The target was H/ACA RNA-protein complex protein Gar1, from Archaea.

Target sequence: MTKRKGLRGLGTVLHVFDNKLIVKGSRIKVKRLINSIVVTEEKRRIGKVYDIFGPVNQPYIGITVFEGIKEEEIKKLANKKIFVL

Starting minibinder: MEYYINGPDDSVVVELSDDTIRITITVDGESRSEVFDAYDSEAIIDFLEDALDEFGVEYSEIYVEEDPDDPTAIYTVKLKDGRYFNIAVPLRQ

Modelled complex:
């Protein structure tokens, strides 16, 4: 069982469209990342991972943003680092 | 480079060779594969549309964006049932 002692860096938001984020992943292993909860640096829960694609060593990650997060707030995530619990 | 959508019946695999790429798309357990020039985004989009049509899977849009820092074309497929999936194609000079 994995314990979450702190935030694990996922990467930087590259594109925002609809209720989706495309993240350029950091050079970390992304095993079991699908459906992981995604948070901001302030630990605000913003969405879940729906896709991992591209290079194995530094993948792109697709995130579905939770219902109830305003579009204005989503747009502010562009170029920000985001994390997984 | 190889990657895919994580799901029981869905995947996309991109395989690199010298000057071409091979894209294999699987949706709802049906699969198609074809070889492309990475820069031929029209051919790749046509292939995705043709494959989805053959699978009987309705889509609303397929579009492409780039990662400028690490030249890569990112295709996004929006299905009418609300599914999204993505394909990363590395670009060469």
């Amino acid at each position: 069982m994995t314990k979450r002692k702190g935030l694990r860096g996922l990467g930087t938001v590259l594109h925002v469209f609809d209720n989706k984020l495309i993240v350029k992943g950091s050079r970390i292993k992304v095993k079991r990342l699908i459906n992981s909860i995604v948070v901001t640096e302030e630990k605000r829960r913003i969405g879940k991972v729906y896709d991992i694609f591209g290079p194995v060593n530094q993948p792109y990650i697709g995130i579905t943003v939770f219902e109830g997060i305003k579009e204005e707030e989503i747009k502010k995530l562009a170029n920000k680092k985001i994390f997984v619990l | 480079m190889e990657y895919y959508i994580n799901g029981p019946d869905d995947s996309v695999v991109v395989e690199l060779s010298d000057d071409t790429i091979r894209i294999t798309i699987t949706v709802d357990g049906e699969s198609r594969s074809e070889v492309f020039d990475a820069y031929d985004s029209e051919a790749i989009i046509d292939f995705l549309e043709d494959a989805l049509d053959e699978f009987g899977v309705e889509y609303s849009e397929i579009y492409v964006e780039e990662d400028p820092d690490d030249p890569t074309a990112i295709y996004t497929v929006k299905l009418k049932d609300g599914r999204y999936f993505n394909i990363a194609v590395p670009l060469r000079q």

Every structure and binding outcome here was computed, and none was measured.

## Candidate 1: Glu2Gln, Tyr4Ile and Ala88Leu

Relative to the starting design, our first template, Glu2Gln, Tyr4Ile and Ala88Leu together weakened the predicted association with the target. Binder loop residues Glu2 and Tyr4 had only grazed Gar1, while Ala88, on strand 6, had rested against target Phe53 and Tyr60. Leucine may have been too bulky there, but the candidate could not be placed reliably, and no single change could be blamed. The template stayed.

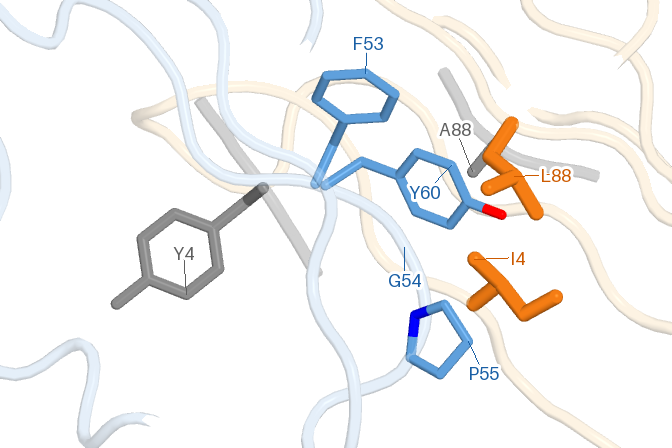
Ala88Leu and Tyr4Ile, with old side chains in gray, new ones in orange, and target Phe53, Gly54, Pro55 and Tyr60 in blue. The close-ups each come from a single predicted structure, whose polar contacts are dashed; the description keeps to bonds found in a majority of the models.

## Candidate 2: Asn86Lys

Against the target, the Asn86Lys variant was predicted to perform far worse than the template. On binder strand 6, Asn86 had hydrogen-bonded to target Tyr50, made a backbone hydrogen bond with target Asp51, and touched target Phe53. Lysine might look like a natural partner for that aspartate, yet no dependable binding arrangement emerged. The site probably needed a short, neutral amide that could both donate and accept hydrogen bonds.

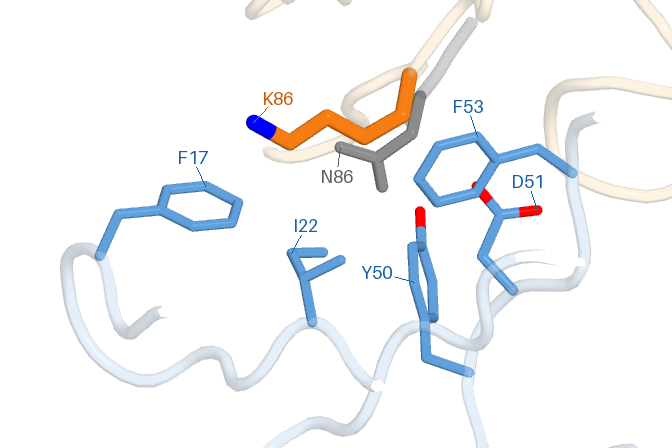
Asn86Lys with target Phe17, Ile22, Tyr50, Asp51 and Phe53.

## Candidate 3: Tyr3Met, Tyr84Ser and Asn86Leu

Let's talk about Tyr3Met, Tyr84Ser and Asn86Leu. Together they badly hurt predicted binding. Binder Tyr3 had lain against target Gly54 and Pro55, while Tyr84, on strand 6, had covered target Phe17, Lys20 and Tyr50 and hydrogen-bonded to target Asp18. Serine offered much less surface, and leucine lacked the polar group of binder Asn86. Either loss could have mattered, but the binder's placement was too uncertain to tell.

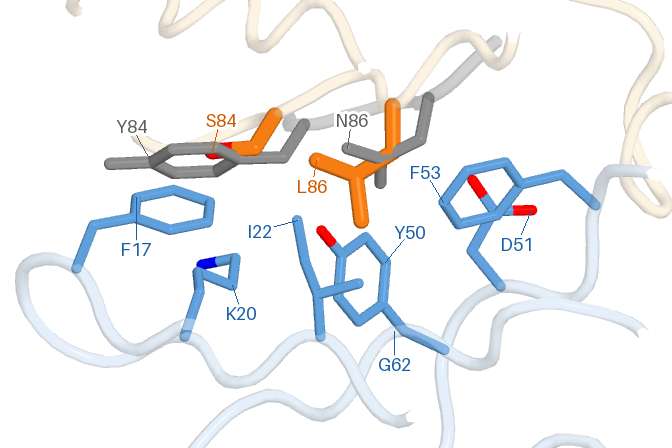
Asn86Leu and Tyr84Ser with target Phe17, Lys20, Tyr50, Asp51 and Phe53.

## Candidate 4: Tyr3Phe

With Tyr3Phe in the binder, the complex was expected to be about as stable as before. Phenylalanine met target Gly54 and Pro55 just as tyrosine had, suggesting that the hydroxyl contributed little at this loop position. The change was not carried forward.

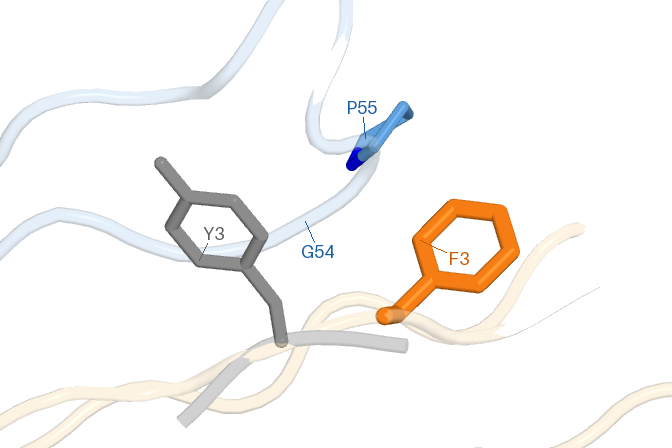
Tyr3Phe beside target Gly54 and Pro55, with the old binder laid onto the new pose.

## Candidate 5: Glu65Asp

Relative to the template, Glu65Asp strengthened the predicted association. This strand 4 residue kept its negative charge, became a methylene shorter, and still leaned on target His15. Elsewhere, binder Met1 left target Pro55, and binder Thr72 lost its hydrogen bond to target Tyr60, so the contacts did not explain the gain. This candidate became the template.

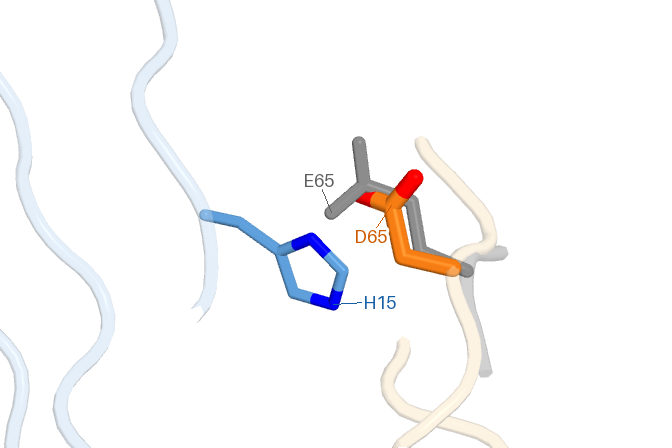
Glu65Asp beside target His15.

## Candidate 6: Phe85Asn

Against the target, the Phe85Asn variant performed worse than the template in the predictions. Both side chains, on strand 6, only brushed target Asp51. Neighbors along a strand usually point in opposite directions, so with binder Tyr84 and Asn86 facing Gar1, the phenylalanine may have supported the binder's own core, a job poorly suited to asparagine.

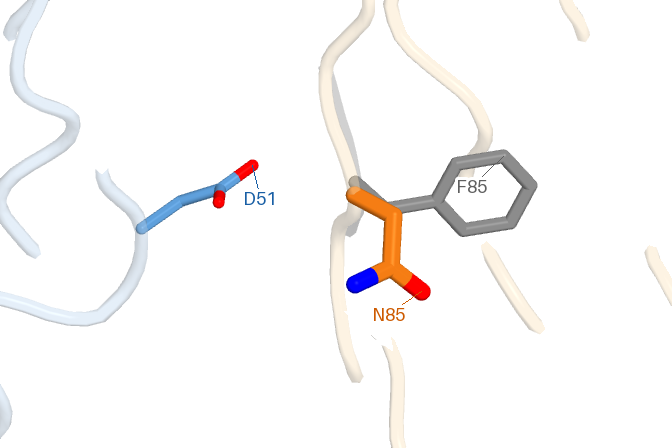
Phe85Asn near target Asp51.

## Candidate 7: Tyr4Gly

Let's turn to Tyr4Gly. It severely hurt modelled binding. In the current template, binder Tyr4 lay along target Phe53, Gly54, Pro55 and Val56. Glycine gave up that packing and made only a main-chain hydrogen bond with target Gly54.

Other contacts shifted too. Binder Asp70 and Thr72 gained hydrogen bonds to target Tyr60, but binder Asp67 lost its own, along with its salt bridge to target Lys24, and binder Glu66 lost a backbone hydrogen bond to target His15. The ring had probably helped anchor the binder, and it stayed in the template.

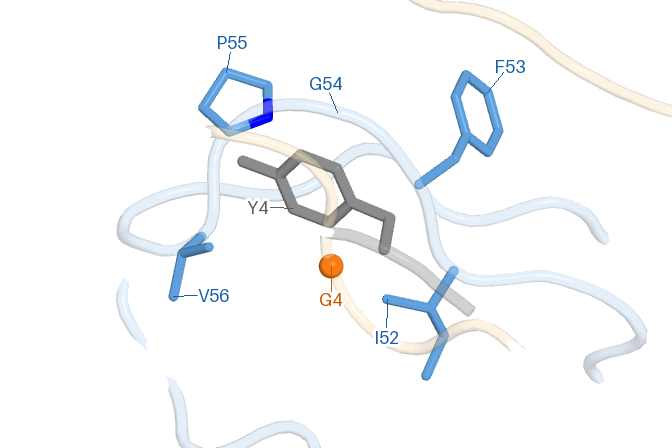
Tyr4Gly with the target stretch from Ile52 to Val56.

## Candidate 8: Tyr63His

Once the binder acquired Tyr63His, the complex was predicted to be more stable. On strand 4, tyrosine had touched target Phe17 and hydrogen-bonded to target Asp18. Histidine kept the ring contact without that bond, and binder Glu61 now reached target Phe17 as well. Perhaps the smaller ring let the neighboring loop settle closer. The change joined Glu65Asp in the template.

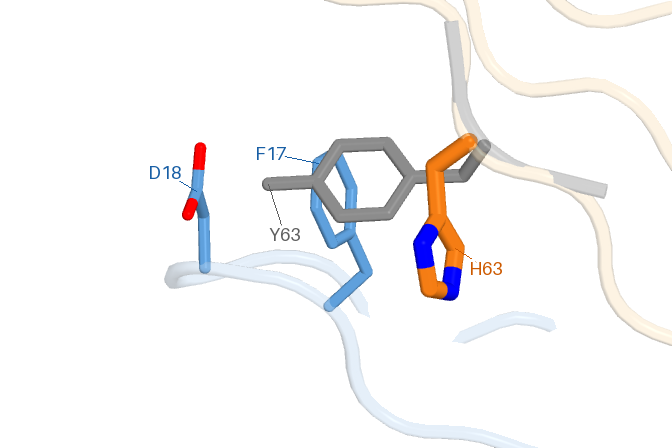
Tyr63His with target Phe17 and Asp18.

## Candidate 9: Tyr84Val

Relative to the template, Tyr84Val weakened the computed association. Valine still reached target Lys20 and Tyr50, but lost touch with target Phe17 and Asp18, including the hydrogen bond to the latter. Binder Glu61 also ended up near that aspartate, bringing like charges together. Although valine generally suits a strand, this position seemed to need tyrosine's reach and polar tip.

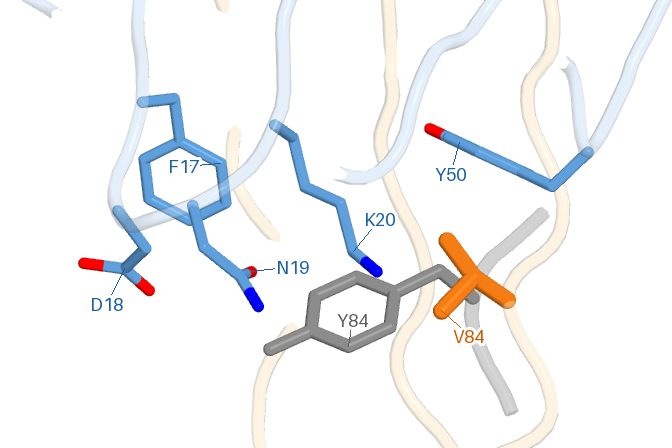
Tyr84Val with target Phe17, Asp18, Asn19, Lys20 and Tyr50.

## Candidate 10: Glu54Asp, Ile62Pro and Thr76Val

Against the target, the variant carrying Glu54Asp, Ile62Pro and Thr76Val was predicted to perform better than the template. Binder positions 54, in the helix, and 62, in a loop, made no lasting target contact before or after. On strand 5, Thr76 had touched target Phe17, whereas valine also reached target Lys20 and Ile22. Trading a hydroxyl for a methyl plausibly suited this largely nonpolar patch, though the change was never tested alone.

Meanwhile, binder Ser60 replaced Glu61 and His63 against target Phe17, and binder Asp65 left target His15. Binder Tyr3 gained contact with target Pro55, and binder Tyr4 a main-chain hydrogen bond with target Gly54. All three changes entered the template.

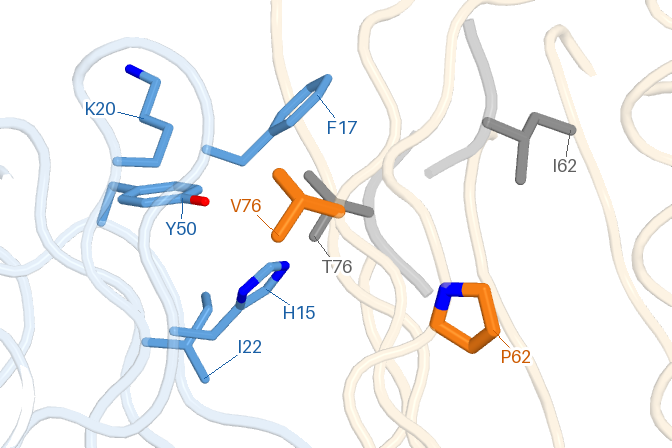
Thr76Val and Ile62Pro with target His15, Phe17, Lys20, Ile22 and Tyr50.

## Candidate 11: Ile5Thr, Leu79Lys and Pro90Val

Let's talk about Ile5Thr, Leu79Lys and Pro90Val. They left predicted binding about the same. Binder positions 5, in a loop, and 79, on strand 5, had no persistent target contact in either form. On strand 6, the new Val90 skimmed target Pro55, and binder Tyr4 picked up target Val30. These additions brought no net benefit, and the template stood.

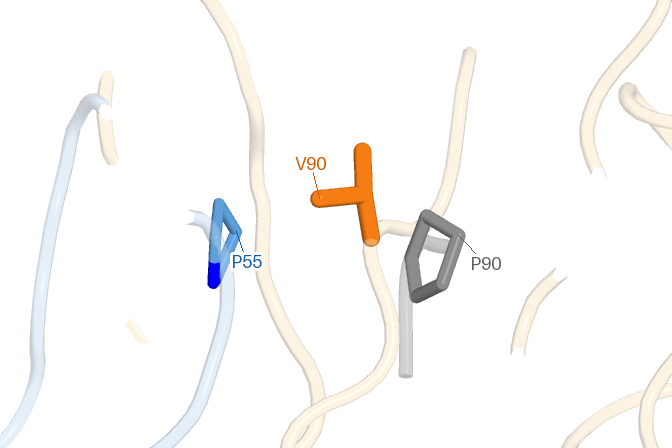
Pro90Val near target Pro55.

## Candidate 12: Ile5Thr

With Ile5Thr alone, the complex was expected to be less stable. Neither side chain held a contact with Gar1, so the interface offered no explanation. The more hydrophobic isoleucine may have helped steady the loop carrying binder Tyr4.

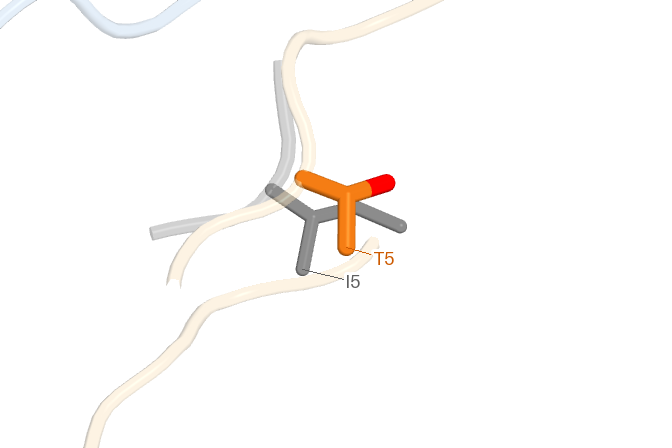
Ile5Thr, with no target residue close enough to be drawn.

## Candidate 13: Tyr4His

Relative to the template, Tyr4His weakened the modelled association. By now, binder Tyr4 nestled among target Ile52, Phe53, Pro55, Val56 and Pro59, with its backbone bonded to that of target Gly54. Histidine retained only target Phe53, and binder Met1 slipped off target Pro55. A smaller, more polar ring apparently could not fill this hydrophobic site.

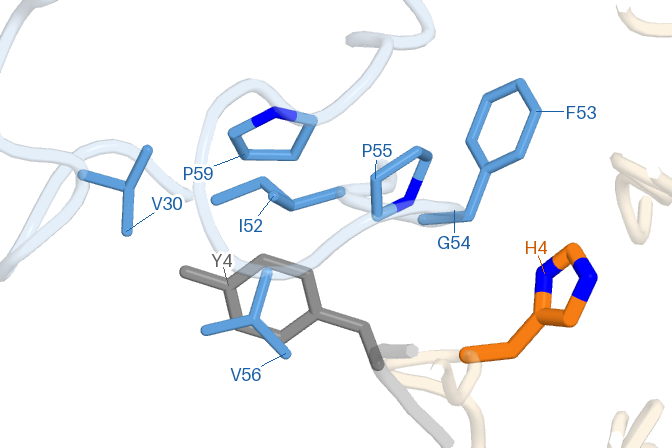
Tyr4His with target Val30, Ile52 through Val56, and Pro59.

## Candidate 14: Glu61Leu

Against the target, the Glu61Leu variant was computed to perform worse than the template. Either residue in this binder loop made only glancing contact with target His15, so the added hydrophobicity bought no new packing. Binder Val76 also lost touch with target Lys20, which suggested an indirect cost.

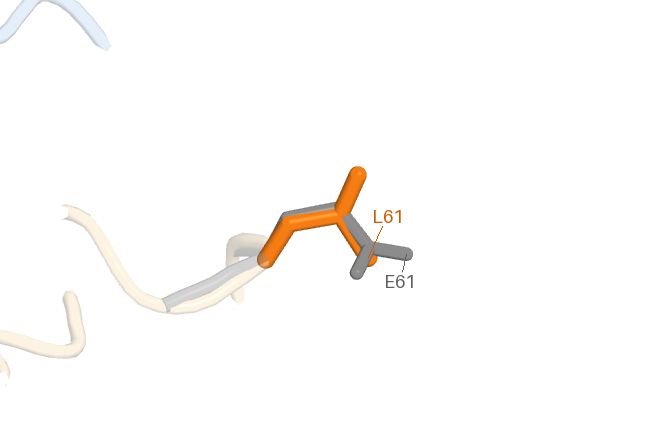
Glu61Leu, with no target residue near enough to show.

## Candidate 15: Ile5Thr, Tyr75Phe and Pro90Val

Let's consider Ile5Thr, Tyr75Phe and Pro90Val. The combination hurt predicted binding. Binder position 5 and strand 5 position 75 remained without a regular target partner, Val90 grazed target Pro55, and binder Val76 lost its contact with target Lys20. Ile5Thr had been unfavorable alone and may have contributed, but the effect of removing the tyrosine hydroxyl could not be separated out.

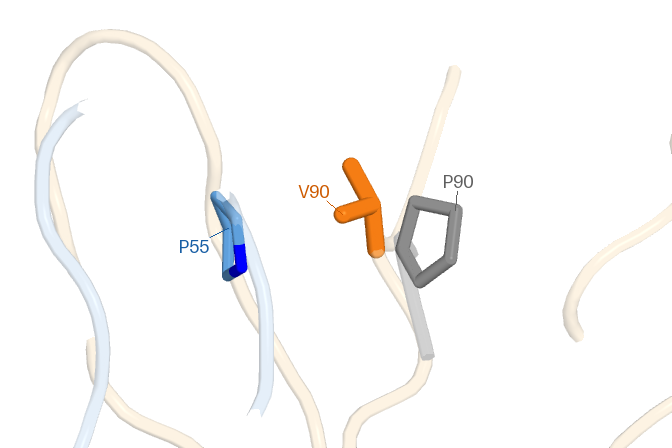
Pro90Val beside target Pro55.

## Candidate 16: Pro90Val

When the binder acquired only Pro90Val, the predicted complex was less stable. Proline had made no sustained target contact, whereas valine brushed target Pro55 and binder Tyr4 gained target Val30. Those contacts did not account for the decline; perhaps proline's rigidity had helped shape the binder. Since Ile5Thr and Pro90Val each fared worse alone, Leu79Lys may have offset them in candidate 11, though it was never tried by itself.

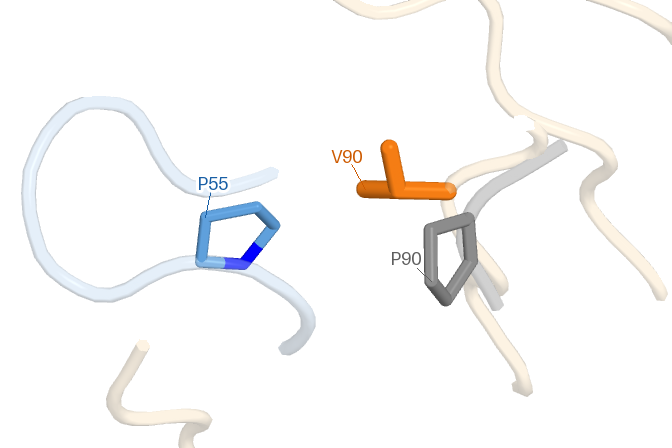
Pro90Val with target Pro55.

## Candidate 17: His63Gln

Relative to the template, His63Gln weakened the predicted association. At this stage, binder His63 sat against target Leu14 and His15 and hydrogen-bonded to the leucine's backbone. Glutamine touched and hydrogen-bonded to target His15 but let go of the leucine. Binder Met1 and Val76 also lost target Pro55 and Lys20, respectively. A compact polar ring seemed to fit here better than either a flexible amide or the earlier, larger tyrosine.

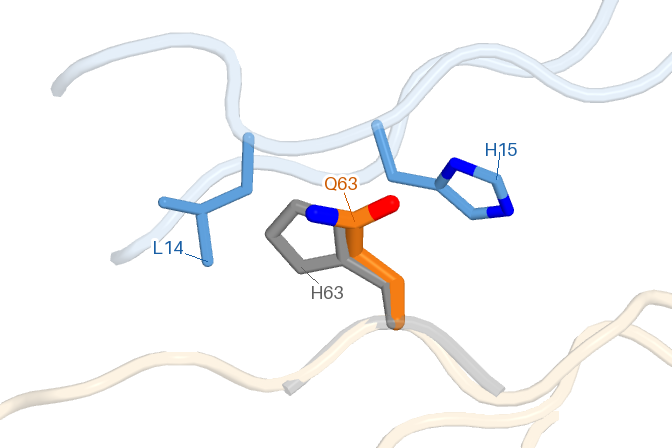
His63Gln with target Leu14 and His15.

## Candidate 18: Asp10Ser, Asp70Asn and Pro90Val

Against the target, the variant with Asp10Ser, Asp70Asn and Pro90Val was predicted to perform worse than the template. Binder position 10, on strand 1, had no consistent target contact either way, nor did position 90 this time. Loop residue 70 lost its faint touch on target Pro55, and binder Tyr3 lost its packing there. Pro90Val had already been unfavorable alone, so the cost of removing the negative charges, if any, remained unclear.

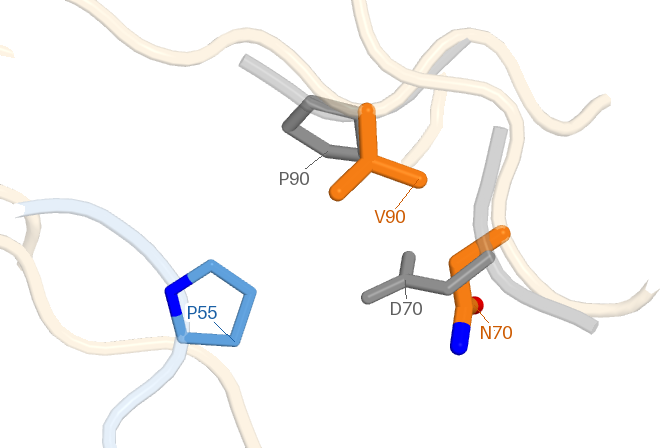
Asp70Asn and Pro90Val with target Pro55.

## What the predictions favored

The best design overall was candidate 10, which carried Glu54Asp, Ile62Pro, Tyr63His, Glu65Asp and Thr76Val. It was predicted to bind far better than the start, with a confidently modelled interface.

Final sequence: MEYYINGPDDSVVVELSDDTIRITITVDGESRSEVFDAYDSEAIIDFLEDALDDFGVEYSEPHVDEDPDDPTAIYVVKLKDGRYFNIAVPLRQ

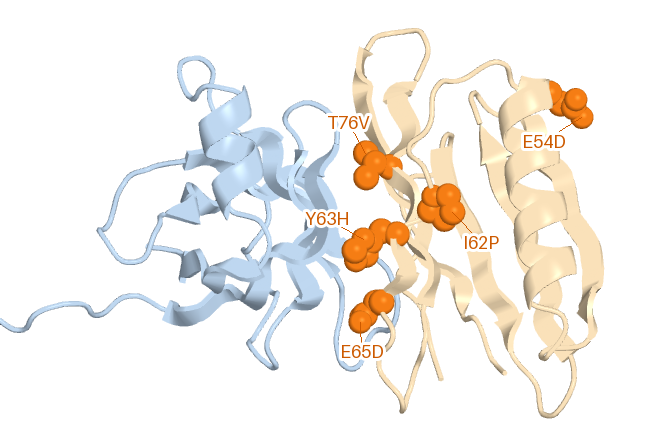
The whole final complex, with the target in pale blue, the binder in pale orange, and side chains that differ from the start as orange spheres.

So what did Gar1 want from a binder? The predictions favored nonpolar side chains over its strands: binder Val76 against target Phe17, Lys20 and Ile22, and binder Ile74 and Ala88 against target Phe53 and Tyr60. They also favored large aromatic anchors, with binder Tyr4 in the hydrophobic site around target Pro55, and binder Tyr84 spanning target Phe17 and Tyr50 while hydrogen-bonding to target Asp18.

Around that packing, they favored compact polar residues. Binder Asn86 hydrogen-bonded to target Tyr50 and Asp51, and binder His63 to the backbone of target Leu14. In the final model, binder Asp65 and Asp67 formed salt bridges with target Lys24, while binder Asp65 and Thr72 hydrogen-bonded to target Tyr60.

The predictions argued against shrinking binder Tyr4 or Tyr84, putting lysine at position 86, or replacing His63 with glutamine. They also favored keeping binder Ile5, Glu61, Phe85 and Pro90, which hardly met the target but may have held the contacting residues in place.